# A nanobody against ribosomal protein uL30, mutant by mutant

A methionine sits on a helix of our target, the large ribosomal subunit protein uL30 from Chloroflexota, with hydrophobic side chains from a nanobody's CDR1 and CDR2 loops resting against it. CDR3 runs along a nearby target strand.

Target: MPGSLRVTQTKSTISQIARNRATVRALGLHRIGHTVEVPDNPATRGMVRQVRFLVSVEEVPETNGRTAPKETGRSAPEEKA

Starting nanobody: QVQLVETGGGLVQPGGSLRLSCTASGFSLSNYLMNWVRQAPGKGLEWLSGIVGMLDITYYADSVKGRFTISRDNAKNTLYLQMNSLQPDDTAVYFCAKMVPNSISDPISEWSLIWGQGTQVTVSS

Here is the predicted structure of the unmutated complex.
Amino acid sequence: MPGSLRVTQTKSTISQIARNRATVRALGLHRIGHTVEVPDNPATRGMVRQVRFLVSVEEVPETNGRTAPKETGRSAPEEKA
Amino acid sequence: QVQLVETGGGLVQPGGSLRLSCTASGFSLSNYLMNWVRQAPGKGLEWLSGIVGMLDITYYADSVKGRFTISRDNAKNTLYLQMNSLQPDDTAVYFCAKMVPNSISDPISEWSLIWGQGTQVTVSS
């Protein structure tokens, strides 16, 4: 069950290459000081790592979220019938 | 205004393949983390795969890694999920979803997904 990442933009994107600017935009960050929450999954962790010099990150455990989608179960196909 | 429409579901035999499509309107796919999720009968939502913006960097849940491939066509504003080696456990409604990051200024706000209506995939002999 993934938690969330709380991401704050700490530096301007003005001098950044297009790849980094696109990633900051996809995280929903618009300006220095802006903070967003995103799901904690391999995709969002990769995005944050790519722009780690432009943001600060806080991991927020989520045990009972109100997010969508909610992960309420796991597929467990290891037991093959 | 903003809409996602999934198509391509159907009945397939175990071991078969199927390609799902998700056409977006009202926004450009290339600016967002786009996702596929599914809901099996009587179960919760399971995140399957994501693709990041114009980078085409892809991510997969362990349960589908190696069998499913996410891709997109920016000219058609369409997201795809190629599903190979399908098994009965893959039976579910499949949804395409856009991640909407949430500003922390609202204390009840969390990230959210904007969803399509879903497309049914049934894997049965």

Every structure and binding outcome here is computed, not measured. Numbering is sequential along each chain and follows no antibody scheme. Mutations are always in the binder, and each mutant is compared with the template, the best design so far.

## Y59R and L113N

Y59 in CDR2 rests on target P42 and A43, while L113 in CDR3 has no stable contact. This mutant is predicted to bind less avidly than the template. It has no reliable pose, so neither mutation can be singled out, though arginine may suit that small nonpolar patch poorly.

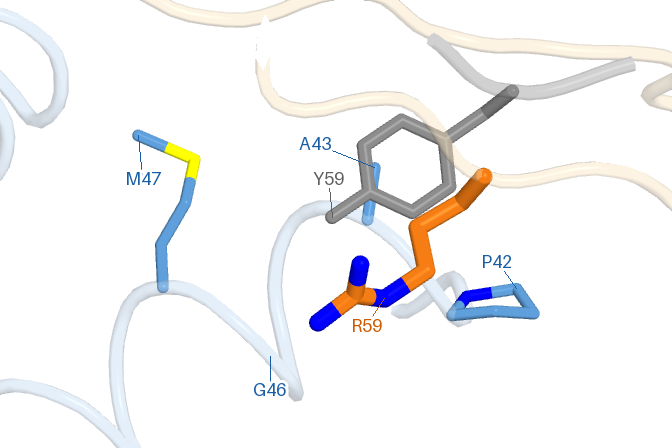
Y59R near target P42, A43 and M47, with the old side chain gray, the new one orange and target residues blue. Throughout, dashed lines are the polar contacts of just the one model drawn; the discussion ignores those that don't recur across predictions.

## L33Y and S109F

L33 in CDR1 lies against target A43 and the helix methionine, M47; S109 in CDR3 grazes target E37. Adding both mutations is expected to weaken binding. The complex cannot be modelled with confidence. Tyrosine may crowd the helix, but S109F could also contribute.

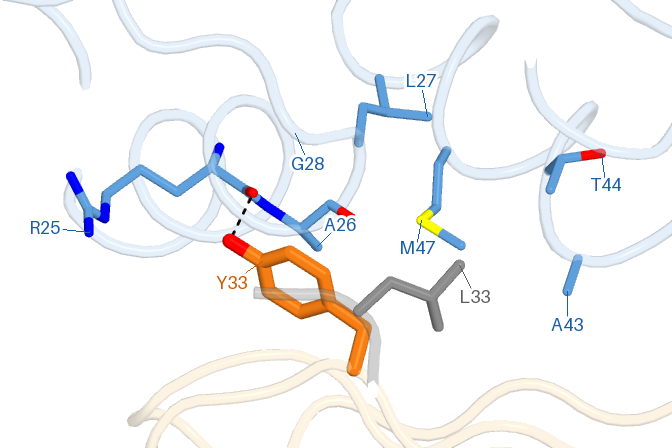
L33Y beside target A26, A43 and M47.

## M54G and I114F

Neither M54 in CDR2 nor I114 in CDR3 touches the target consistently. In the prediction, the pair helps binding, and it becomes the template. The nanobody shifts: F114 brushes target S75, binder Y59 hydrogen-bonds to the backbone of target M47, and binder P101 leaves target G28. G54 makes no steady contact. The benefit may come from the repositioning, which either mutation could drive.

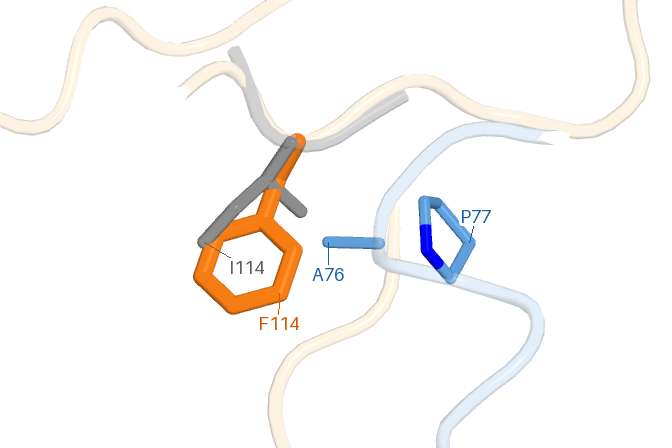
I114F near target A76 and P77, with the old binder overlaid on the new pose.

## Y59L and L113V

Y59 now covers target A43, G46 and M47 and bonds to the M47 backbone; L113 still has no regular partner. Following these mutations, the modelled complex shows severely impaired binding. No dependable pose emerges. Leucine cannot supply tyrosine's hydrogen bond, a plausible cause, although L113V is not excluded.

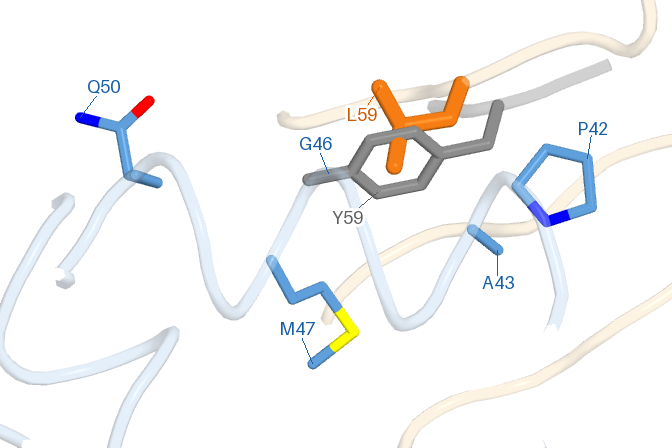
Y59L beside target A43, G46 and M47.

## Y59T

Here the same tyrosine, with its helix packing and hydrogen bond, is replaced alone. The mutant is predicted to bind far less avidly than the template. Its placement is uncertain, but threonine is probably too short to cover the helix or put its hydroxyl where tyrosine's was.

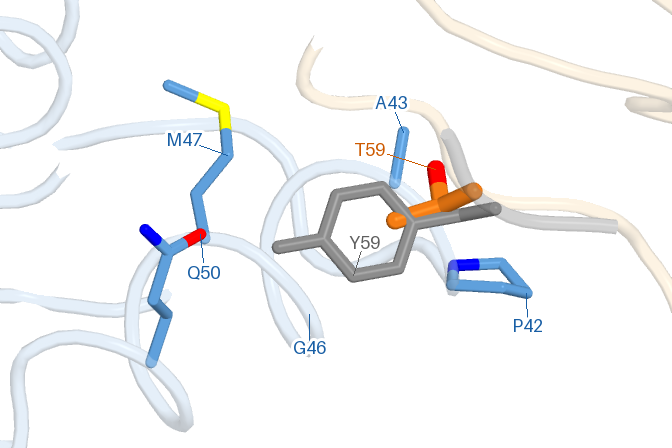
Y59T beside target A43, G46 and M47.

## N102R and E110R

In the template's CDR3, N102 only skims target T35, V36 and E37, and E110 grazes target T67. Adding the two arginines is expected to tighten binding, and both are carried forward. R102 forms a salt bridge and a backbone-to-backbone hydrogen bond with target E37. R110 meets target P69, while binder L55 leaves target A18. Charge pairing is an attractive explanation, though this mutant cannot apportion the credit.

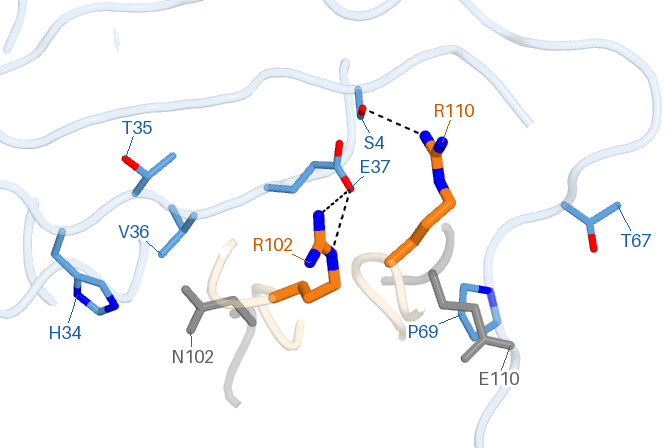
N102R and E110R with target T35, E37, T67 and P69.

## R102Y and R110K

These replace the arginines that pair with target E37 and lean on target P69. The computed result is that they hurt binding. Y102 keeps the backbone bond and lies against E37, but has no salt bridge. K110 only brushes target A68 and K70, and binder W111 loses its contact with E37. The missing charge pair may matter, as may the looser packing.

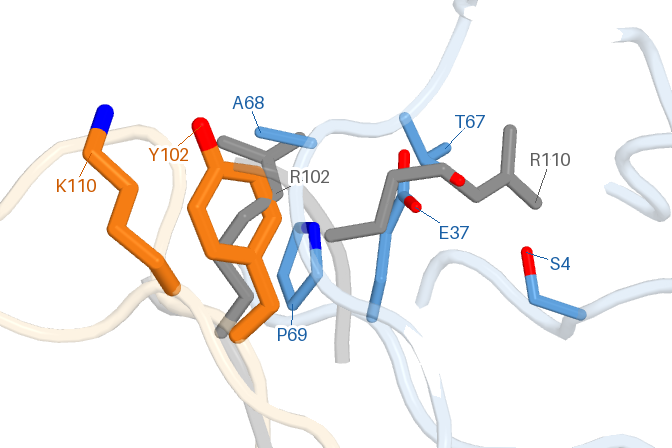
R102Y and R110K with target E37, A68 and P69.

## G53V and S109K

G53 in CDR2 has no lasting contact, and S109 lies at the fringe of target E37. Following these mutations, predicted binding is essentially unchanged, so the template stays. V53 finds no partner and K109 still only grazes E37. A nearby positive charge apparently does not guarantee a salt bridge.

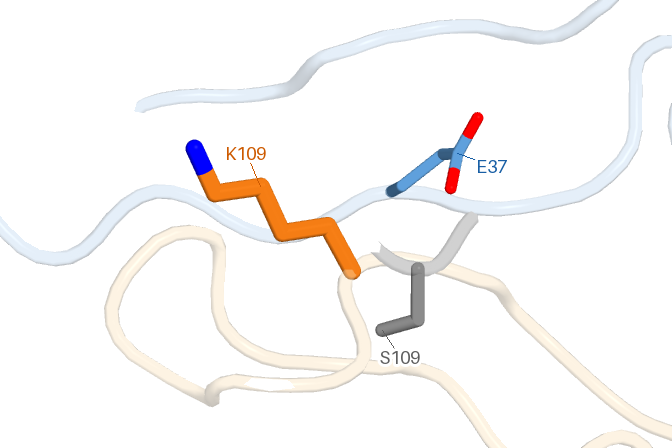
S109K near target E37.

## P101R

P101 in CDR3 nestles against target L27, G28 and V38. The arginine mutant is predicted to bind much less avidly than the template. It yields no trustworthy pose. Presumably a long, charged side chain fits this nonpolar spot badly, and the loop may also miss proline's rigidity.

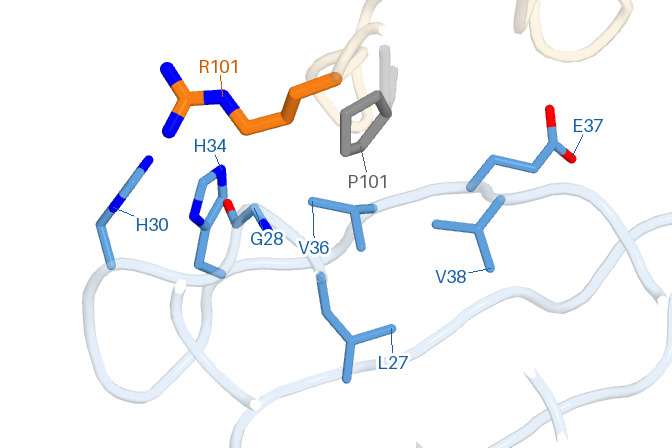
P101R overlaid on the earlier design's pose, near target L27, G28 and V38.

## R102E

R102 holds target E37 through both backbone and side chain. Reversing its charge is expected to make binding far weaker. The backbone bond survives, but the salt bridge goes and binder W111 slips off E37. Binder R110 picks up a bridge to E37 without rescuing the mutant. Repulsion between the glutamates is a likely cause, and this single change supports a preference for positive charge at 102.

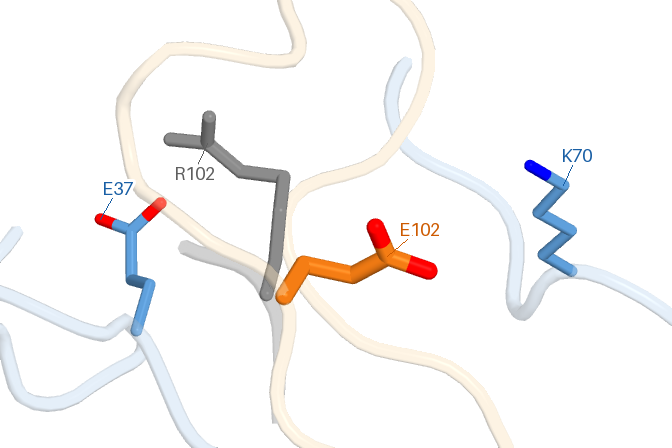
R102E with target E37 and K70.

## G26W

G26 in CDR1 makes no persistent contact with the target. In the prediction, tryptophan here helps binding, and it joins the template. W26 has no steady contact either, although binder framework residue L45 now meets target E71. The contacts do not really explain this gain.

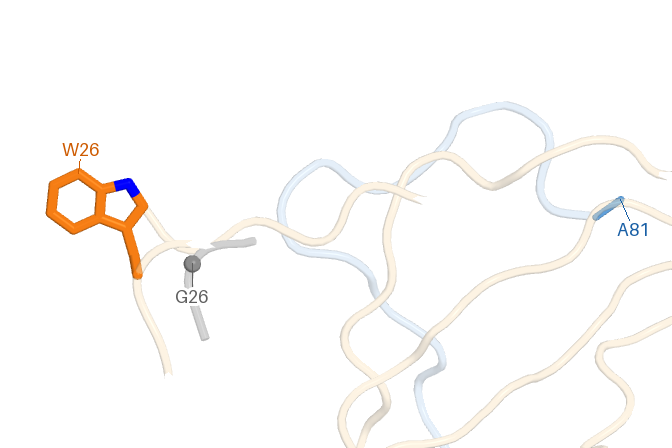
G26W with target A81.

## L33N

L33 sits against target A43 and M47. Following its replacement by asparagine, the modelled complex shows greatly impaired binding. There is no reliable pose to inspect. Since the two side chains are broadly similar in size, the likely problem is a polar amide facing a hydrophobic surface.

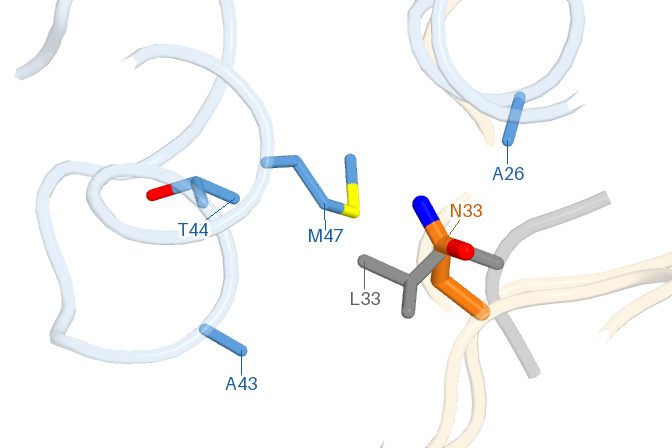
L33N beside target A26, A43 and M47.

## L55T

L55 in CDR2 contacts target R19 and A22, both helical. The mutant is predicted to bind more avidly than the template, and replaces it. T55 keeps only R19, but binder N31 gains a hydrogen bond to target R25, binder V52 reaches target T23, and binder Y59 bonds to the backbone of target G46. The smaller residue may let its neighbours settle closer.

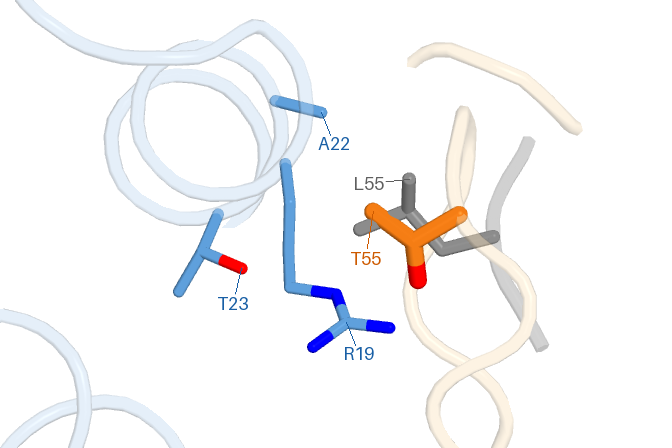
L55T beside target R19, A22 and T23.

## G53A and W111L

G53 now brushes target A22, while W111 in CDR3 spreads across target E37, V38, P39 and K70. Adding these mutations is expected to weaken binding sharply. L111 has no stable contact, and A53 only skims target A22, T23 and A26. The pose shifts: binder I104 gains target E37, but binder N31, V52 and I57 lose target R25, T23 and R19, respectively. Losing the broad indole ring seems the likelier cause, though the mutations are not separated.

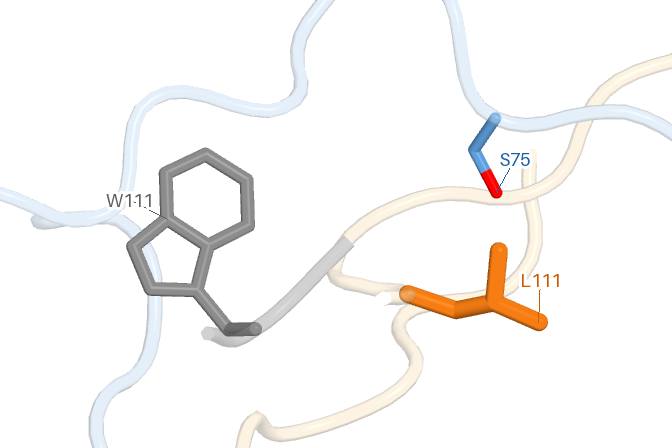
W111L with target S75, the old binder overlaid on the new pose.

## S30T and S112G

S30 in CDR1 lightly touches target R25, as S112 in CDR3 does target T72. The pair is computed to be binding-neutral and is not kept. T30 still grazes R25, and G112 skims target P39, K70 and E71. Such marginal contacts probably contribute little.

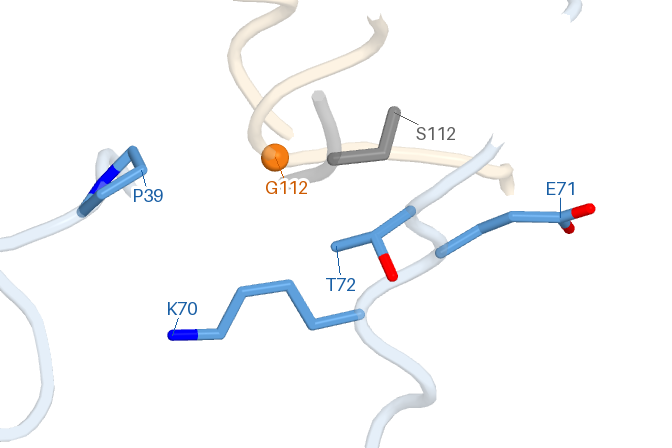
S112G near target P39, K70, E71 and T72.

## Y59I

Y59 lies over target P42, A43 and G46, bonding to the G46 backbone. Following Y59I, the predicted complex shows impaired binding. Isoleucine retains P42 and A43 but loses G46 and the hydrogen bond. As the pose shifts, binder F114 slides from target R74 and S75 to T72 and G73, and binder W115 loses G73. Hydrophobic bulk alone apparently cannot replace tyrosine's ring and hydroxyl.

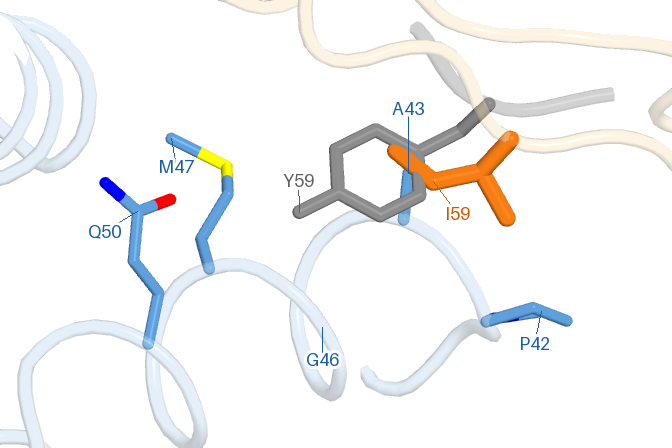
Y59I beside target P42, A43 and G46.

## S103Q

S103 in CDR3 makes glancing contact with target H34, T35 and V36. The mutant is predicted to bind about as well as the template, which stays. Q103 hydrogen-bonds to the backbone of target G28, while binder P101 trades target G28 for V36. The new bond may only repay the cost of ordering and desolvating glutamine.

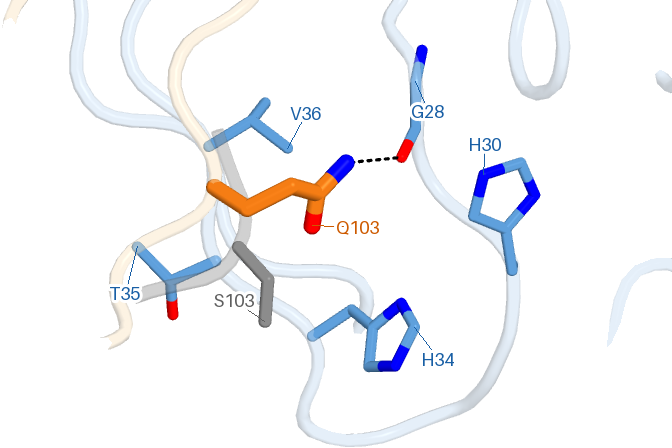
S103Q near target G28, H34 and V36.

## What this target wants

The best design carries G26W, M54G, L55T, N102R, E110R and I114F. It is predicted to bind far better than the start, with a confidently modelled interface.

Final nanobody: QVQLVETGGGLVQPGGSLRLSCTASWFSLSNYLMNWVRQAPGKGLEWLSGIVGGTDITYYADSVKGRFTISRDNAKNTLYLQMNSLQPDDTAVYFCAKMVPRSISDPISRWSLFWGQGTQVTVSS

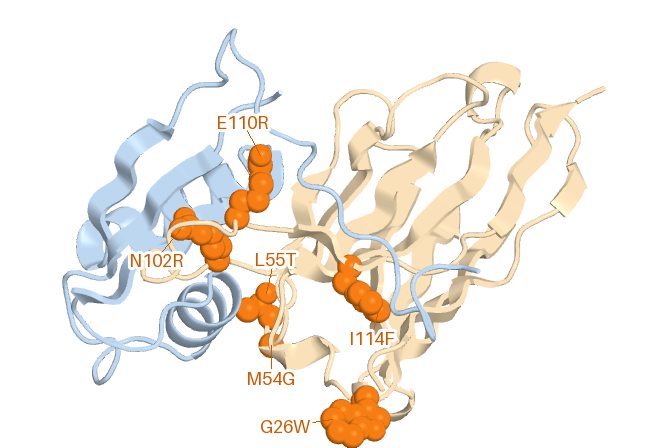
The final complex, with the target pale blue, the binder pale orange and side chains that differ from the start as orange spheres.

Against the target helix spanning P42 to M47, the predictions favor an aliphatic leucine at binder position 33 and a tyrosine at 59, which both packs and reaches the backbone. Binder W47 and V52 complete that patch. Beside target R19, they prefer threonine to leucine at binder position 55.

Along the target strand from T35 to P39, they favor backbone pairing through binder R102 and I104, a compact proline at 101, a positive side chain at 102 facing target E37, and probably a broad aromatic at 111. Binder W26 is favored for unclear reasons, while G54, R110 and F114 are supported only as parts of double mutations.

The changes to avoid, on these predictions, are a polar amide at binder position 33, shorter nonaromatic residues at 59, arginine at 101 and negative charge at 102.